Designing a minibinder against a GCN5-related N-acetyltransferase

How can a small helical protein grip a surface where charged and oily groups lie side by side? This site on a GCN5-related N-acetyltransferase from Gammaproteobacteria mixes acidic side chains, hydrophobic patches and loops with exposed backbone. Covering nonpolar surface is generally favorable, but polar groups stripped of water need new partners.

Target sequence: MNISDSARLTYDFMTANDAQLLFELDQDSEVMRHINGGELTSMQEIREIFIPRLESYADISKGWGMWKVSIKPNSNSAEQLSASEQFLGWILVRPLEFFSESPQWNNLELGWRFKQLAWGKGIATEAAQAVMEVVTNSEHVQYISAIALEENISSIKIMEKLGMKFLKKAMHHDPLGDCELVYYQKEIKPQIS

Starting binder, 63 residues: MTDEEREAYEKARRRVYHEVRRAYSALLRSQGKSAKIPYRQGGKLWFKTLEELQALLAEIRAQ

The two are predicted to dock like this:
Amino acid sequence: MNISDSARLTYDFMTANDAQLLFELDQDSEVMRHINGGELTSMQEIREIFIPRLESYADISKGWGMWKVSIKPNSNSAEQLSASEQFLGWILVRPLEFFSESPQWNNLELGWRFKQLAWGKGIATEAAQAVMEVVTNSEHVQYISAIALEENISSIKIMEKLGMKFLKKAMHHDPLGDCELVYYQKEIKPQIS
Amino acid sequence: MTDEEREAYEKARRRVYHEVRRAYSALLRSQGKSAKIPYRQGGKLWFKTLEELQALLAEIRAQ
């Protein structure tokens, strides 16, 4: 599965080879403010926890995984950007409640994390929409959902721009920790009995 | 291994993983401690095999 370029952005499926980019993103305390209590992610945690965790749900044939979002090359610029300088953030796709006893295989969770330089420009919404349109083209996908801390207003605004509506506030269980989250959801296809 | 065998294995592994988390939390509460599993331990626990999880569950229950 591939995701075509959008207006400003390119998309690549993330793998273990992207560990350095993941590490660099997670070194900004403002990016991490609503994640793990604002604590930064070490390279050891990237290699030992987050890459294996990604690999446990990644399935490129279904678009499940993390999609690397980069700024499109500017052919009019004399300056070449490194991979790190082009990298803006990522879009996550996996079944909702993937780490539970009963994952919701027809309900995809979208998640995102972007460098501060990408904030306030509609980049997260552009990227999330491009990824959502591709991964929901499967006949088996009935819902798309996103979860966040209630105080994460900026992420909730993105969920609303994607057409999601508040569903519930509930305890979310995860190997990395349990917390009370708000759930937003958009129906893609009605269930047929 | 067939796709059906792989799915059955993973379903069993997930079930025992959750039993381990519940048993460990109960053990910590019985000791007057916080029932939360530390961030790194919880994340690494997910990657254990079914056999490793079964052994760990038996060890916790023997406490």

All structures and binding outcomes here are computed, and none has been checked by experiment. Each mutant is made from the reference, the best binder so far. Mutations are always in the binder, and target residues are identified as such.

1. Suppose the binder has phenylalanine in place of Arg14 and leucine in place of Trp46. Is that an upgrade for binding? Prediction: No, a large downgrade. In the reference, Arg14 on helix 1 hydrogen-bonds to the backbone of target Phe98 and Ser100, while Trp46 on helix 2 rests against target Phe99 and Pro175. The mutant cannot be placed reliably on the target. Phenylalanine's side chain cannot donate hydrogen bonds and leucine covers less surface, so either mutation could be responsible.

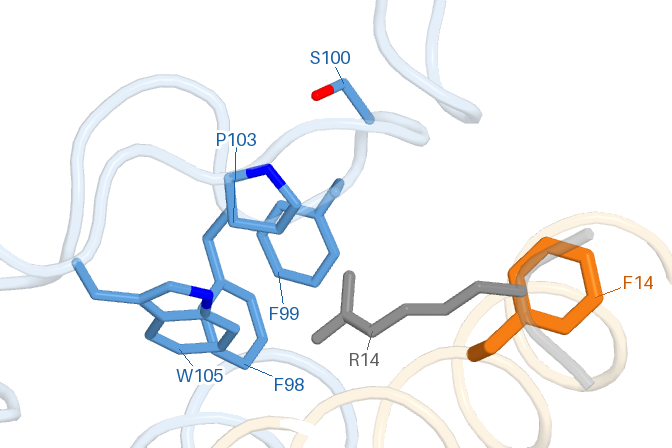
Phenylalanine (orange) in place of Arg14 (gray), with target Phe98, Ser100 and Pro103 in blue. These views use one predicted model apiece and draw its polar contacts as dashes; the text counts only contacts that most of the models share.

2. Does the mutant with phenylalanine in place of both Tyr17 and Tyr39 lose or gain affinity? Prediction: Neither, so the reference stays. The ring at 17, on helix 1, still meets target Pro175, and the ring at 39, on helix 2, still meets target Asn36, Phe50 and Leu176. The hydroxyls seem dispensable here. Arg21 adds links to target Asp174 and Asp178, without net benefit.

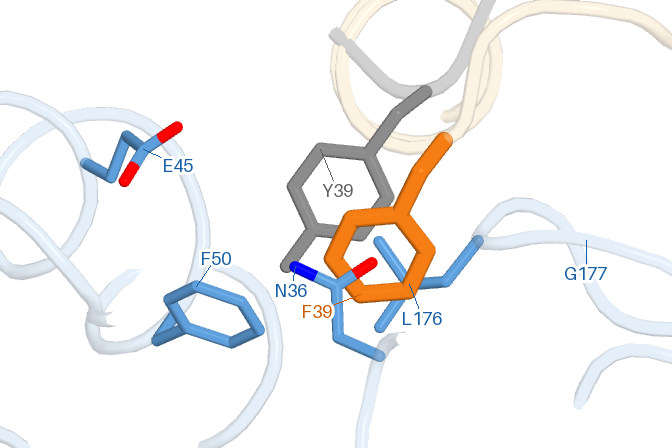
Phenylalanine in place of Tyr39, with target Asn36, Phe50 and Leu176.

3. Is binding better with glycine in place of Arg14 and phenylalanine in place of Arg40? Prediction: No, far worse. Arg40, on helix 2, ordinarily forms a salt bridge with target Glu48 and lies against target Gln44 and Ile49. No dependable complex emerges for the mutant. Removing positive charges beside an acidic surface plausibly hurts, and glycine also forfeits the hydrogen bonds of Arg14.

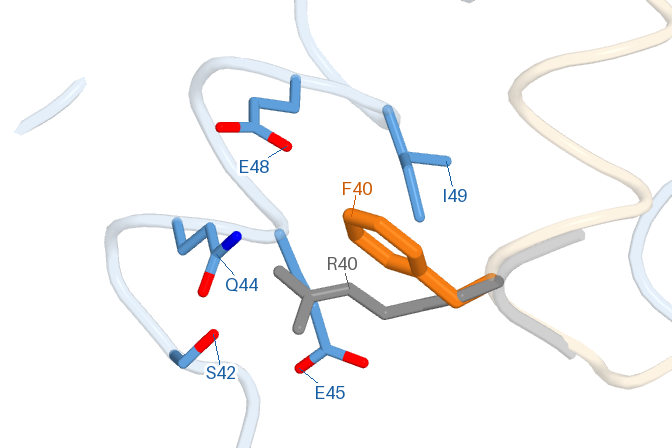
Phenylalanine in place of Arg40, with target Gln44, Glu48 and Ile49.

4. Would isoleucine in place of His18 and glycine in place of Lys44 be an upgrade? Prediction: No, a steep downgrade. His18, on helix 1, hydrogen-bonds to the backbone of target Phe99, and Lys44, on helix 2, pairs with target Glu48. Neither replacement offers that chemistry, which may be why the mutant's position on the target is uncertain.

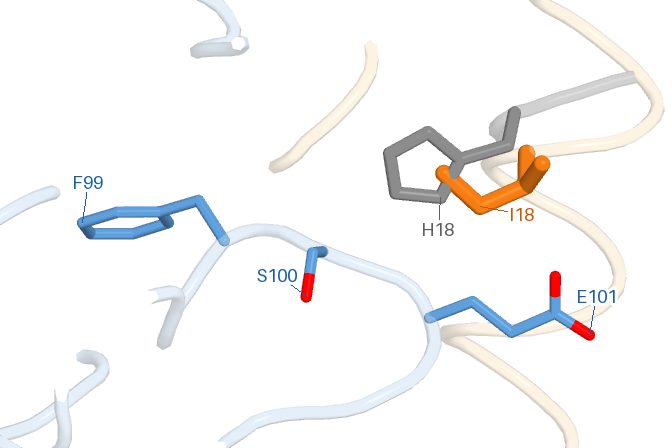
Isoleucine in place of His18, with target Phe99, Ser100 and Glu101.

5. Is affinity lost or gained with lysine in place of Arg15 and valine in place of Tyr39? Prediction: Neither gain nor loss, and the reference stands. Arg15, on helix 1, only grazes target Glu101, and lysine makes no lasting contact. Valine still reaches target Leu176 but lets go of target Asn36 and Phe50, suggesting that those contacts contribute little.

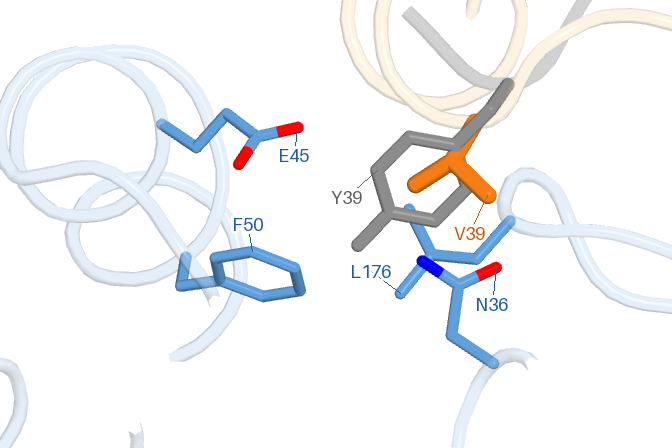
Valine in place of Tyr39, with target Asn36, Phe50 and Leu176.

6. Does the binder hold the target better with arginine in place of Tyr17 and glutamate in place of Arg40? Prediction: No, much worse. The ring that lies on target Pro175 is gone, and an acid replaces the partner of target Glu48. Charge repulsion is a reasonable guess, though there is no trustworthy model of the mutant complex to confirm it.

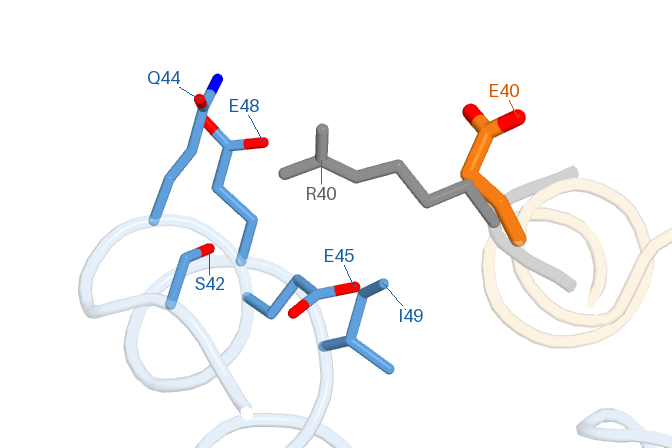
Glutamate in place of Arg40, overlaid on the reference pose, with target Glu45, Glu48 and Ile49.

7. Suppose lysine goes in place of Arg40 and methionine in place of Phe47. Is that an upgrade? Prediction: Yes, an upgrade, and this mutant becomes the reference. Lys40 lies against target Glu45 and Ile49, giving up the salt bridge to target Glu48. Met47, on helix 2, keeps the ring's contacts with target Pro52 and Arg53. Elsewhere, Arg14 gains packing with target Pro103, and Trp46 with target Phe98. The binder may seat more closely, but neither mutation can be credited alone.

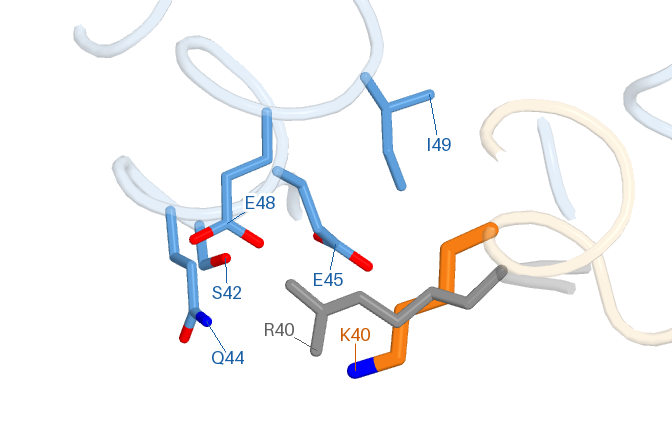
Lysine in place of Arg40, with target Glu45, Glu48 and Ile49.

8. With proline in place of Arg14 and tyrosine in place of Arg21, does affinity fall or rise? Prediction: It falls sharply. Both helix 1 arginines hydrogen-bond to the target's backbone, Arg14 at target Phe98 and Ser100, and Arg21 at target Pro175. The mutant finds no convincing bound arrangement. Proline cannot supply such bonds and may also distort the helix.

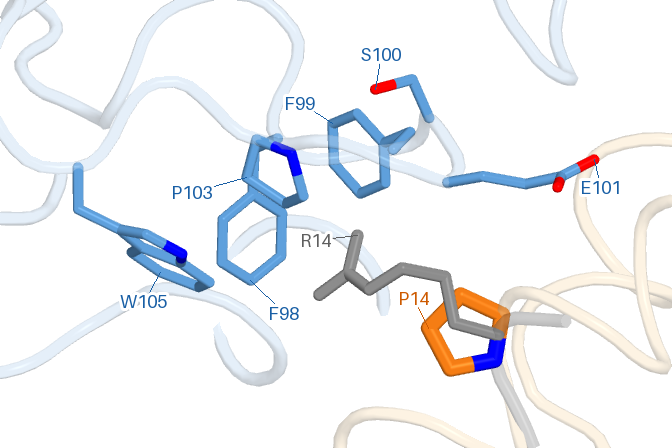
Proline in place of Arg14, with target Phe98, Ser100 and Pro103.

9. Is binding better with histidine in place of Arg21 and glutamine in place of Tyr39? Prediction: No, worse. His21 loses the hydrogen bond to target Pro175, and Gln39 retains only target Leu176. Valine at 39 sheds the same contacts in mutant 5 without a predicted cost, so the change at 21 or glutamine's polarity may matter more than the lost packing.

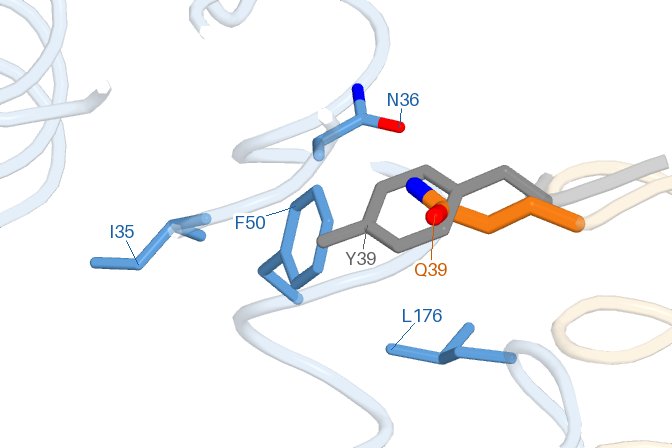
Glutamine in place of Tyr39, with target Asn36, Phe50 and Leu176.

10. Would lysine in place of Arg14 and arginine in place of Lys44 upgrade binding? Prediction: No, they downgrade it. Lys14 touches target Phe98 but lacks arginine's backbone hydrogen bonds. Arg21 also loses its bond to target Pro175, and Trp46 its contact with target Phe98. Arg44 keeps the salt bridge to target Glu48 and adds target Ile49, while Lys40 pairs with target Glu45. Since position 44 loses nothing, the likelier lesson is that charge alone is insufficient at 14.

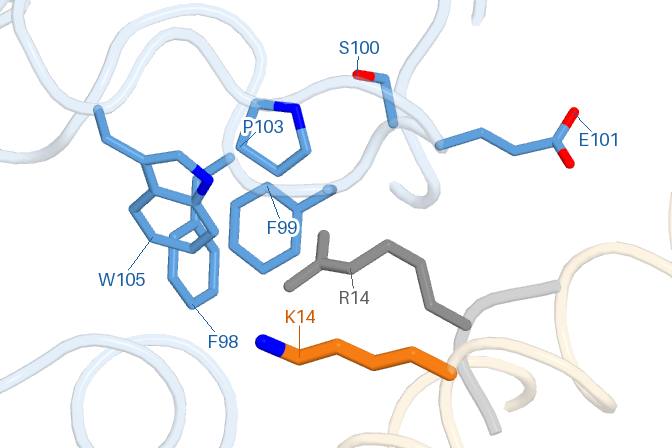
Lysine in place of Arg14, with target Phe98, Ser100 and Glu101.

11. Does the mutant with serine in place of both Arg21 and Trp46 lose or gain affinity? Prediction: It loses a great deal. In this reference, Trp46 hydrogen-bonds to target Ser56 and covers target Phe98, Phe99 and Pro175. Serine is probably too small to cover that patch or to match the reach of Arg21, and the mutant's binding mode is unresolved.

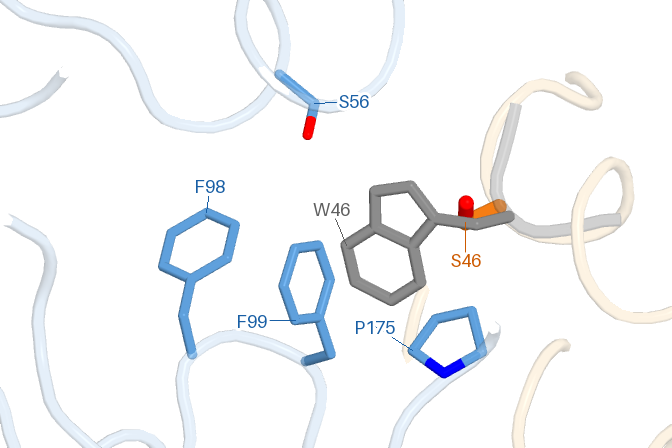
Serine in place of Trp46, overlaid on the reference pose, with target Ser56, Phe99 and Pro175.

12. Does the binder do better with methionine in place of Gly43 and leucine in place of Trp46? Prediction: No, far worse. Gly43, on helix 2, only brushes target Ile49, Pro175 and Leu176, and the mutant gives no reliable structure to show what methionine does there. Leucine at 46 also appears in mutant 1, which casts suspicion on the loss of tryptophan's broad ring.

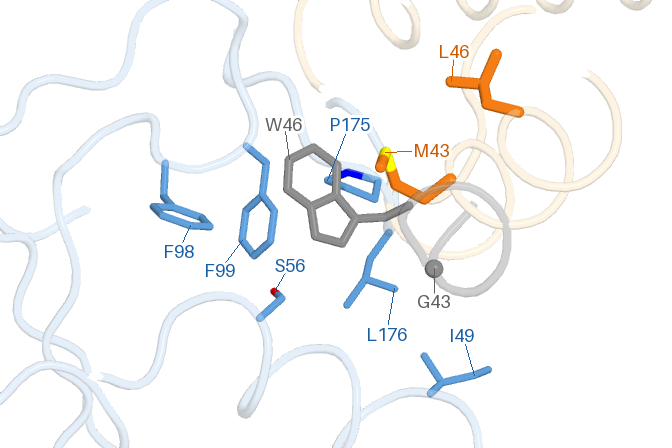
Leucine in place of Trp46 and methionine in place of Gly43, overlaid on the reference pose, with target Ile49, Phe99 and Pro175.

13. Suppose tryptophan goes in place of His18 and methionine in place of Gly43. Is that an upgrade? Prediction: Yes, and both mutations pass into the new reference. Trp18 preserves histidine's hydrogen bond to the backbone of target Phe99 and extends its packing to target His173, Asp174 and Pro175. Met43 settles against target Ile49, Arg53, Pro175 and Leu176, and Tyr39 gains a hydrogen bond to target Glu45. The added burial plausibly outweighs losing the Lys44 salt bridge and the contacts of Trp46 with target Ser56 and Phe98.

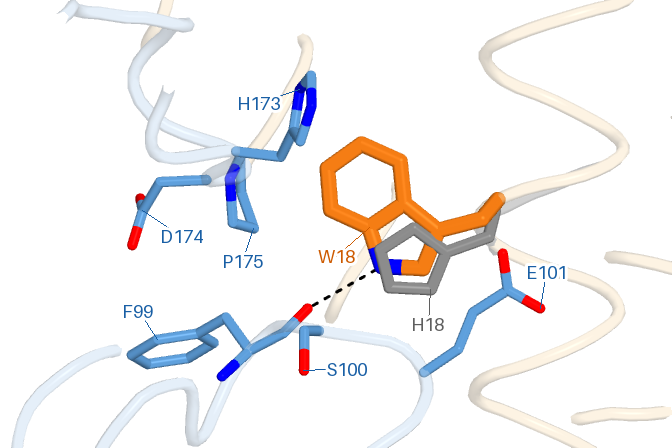
Tryptophan in place of His18, with target Phe99, His173 and Pro175.

14. Is affinity lost or gained with asparagine in place of Trp18 and methionine in place of Arg21? Prediction: Much is lost. Trp18 spans the loops bearing target Phe99 and Pro175, a gap probably too wide for asparagine. Methionine cannot reproduce the hydrogen bond of Arg21 either. Where the mutant would sit remains unclear.

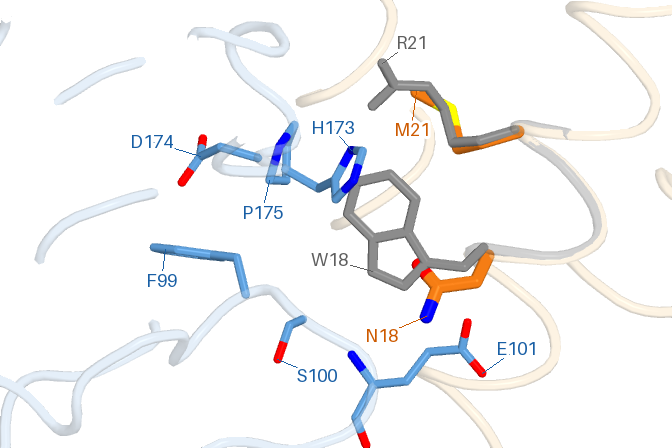
Asparagine in place of Trp18 and methionine in place of Arg21, overlaid on the reference pose, with target Phe99, His173 and Pro175.

15. Is binding better with glutamine in place of Arg15 and leucine in place of Tyr17? Prediction: No, far worse. Arg15 merely skims target Glu101, whereas Tyr17 lies on target Pro175. Aromatic rings stack well on proline, so losing the ring is the likelier cause. With no credible model of the mutant complex, however, the lost charge cannot be excluded.

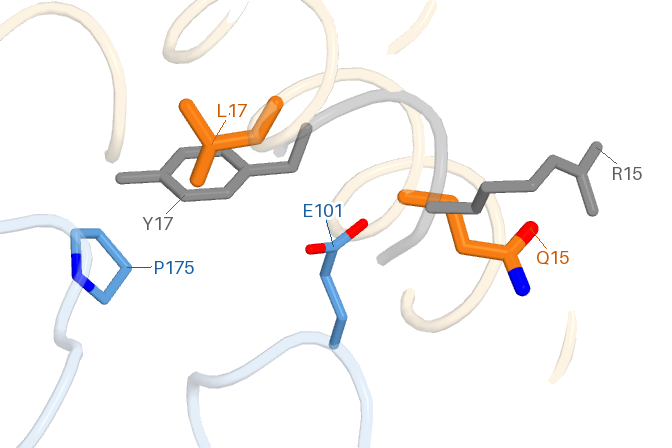
Leucine in place of Tyr17 and glutamine in place of Arg15, with target Glu101 and Pro175.

16. Would alanine in place of Arg21 and phenylalanine in place of Tyr39 be an upgrade? Prediction: No, more of a wash, and neither is kept. Ala21 gives up the hydrogen bond to target Pro175. Phe39 drops the bond to target Glu45 but keeps its packing. Arg21 thus looks dispensable in this reference, hinting that the accompanying mutations drive the large predicted losses in mutants 8, 11 and 14.

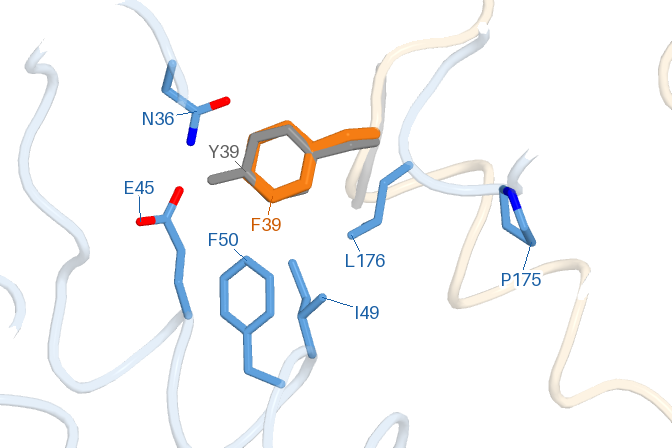
Phenylalanine in place of Tyr39, with target Glu45, Phe50 and Leu176.

17. With arginine in place of Lys40 and phenylalanine in place of Gly42, does affinity fall or rise? Prediction: It rises, making this the reference. Arg40 moves the salt bridge from target Glu48 to target Glu45, keeps target Ile49 and adds target Phe50. Phe42, on helix 2, hardly meets target Pro175, just like glycine, so the contacts reveal no direct role for it. Arg21 gains a backbone bond to target Asp174 and a salt bridge with target Asp178, while Tyr39 trades target Glu45, Ile49 and Phe50 for target Gly177. The benefit may come from this wider rearrangement.

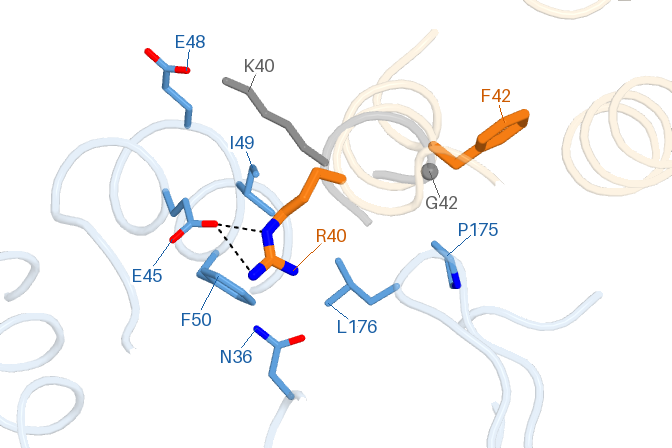
Arginine in place of Lys40 and phenylalanine in place of Gly42, with target Glu45, Glu48, Phe50 and Pro175.

18. Does the binder bind better with isoleucine in place of Met43 and phenylalanine in place of Trp46? Prediction: No, much worse. Both reference residues press against target Phe99 and Pro175, and the mutant cannot be positioned with any certainty. Branched isoleucine may fit poorly where flexible methionine lies, or phenylalanine may be too small to replace tryptophan.

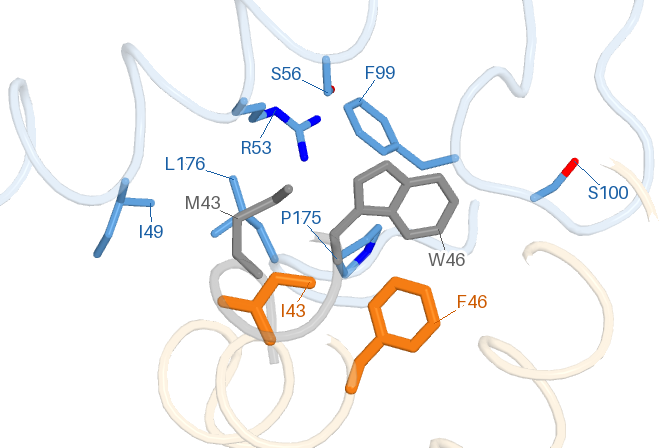
Isoleucine in place of Met43 and phenylalanine in place of Trp46, overlaid on the reference pose, with target Ile49, Phe99 and Pro175.

The best design overall is mutant 17, which has a confidently modelled interface and is predicted to bind far better than the start. It carries Trp18, Phe42, Met43 and Met47, with position 40 back at its original arginine.

Final sequence: MTDEEREAYEKARRRVYWEVRRAYSALLRSQGKSAKIPYRQFMKLWMKTLEELQALLAEIRAQ

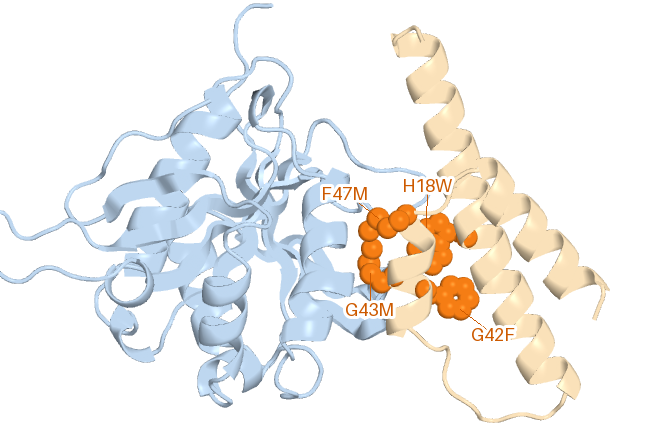
The final complex, with the target pale blue, the binder pale orange and side chains that differ from the start as orange spheres.

What does this target want from a binder? The predictions favor large side chains gathered around target Phe99 and Pro175: an aromatic ring at binder position 17, tryptophan at 18 and 46, and methionine at 43. They also favor hydrogen bonds to the target's loop backbone, especially from Arg14 and Trp18. Around this core, positive side chains meet the target's acids, Arg40 with target Glu45, Lys44 with target Glu48 and Arg22 with target Glu101, while Met47 covers target Pro52. Binder positions 21 and 39 appear more forgiving, though not of every replacement.

The predictions argue against replacing Arg14, even with lysine, shrinking Trp46, removing the ring at 17 or 18, or placing an acid at 40. Because every mutant changes two residues, these preferences for single positions remain inferences.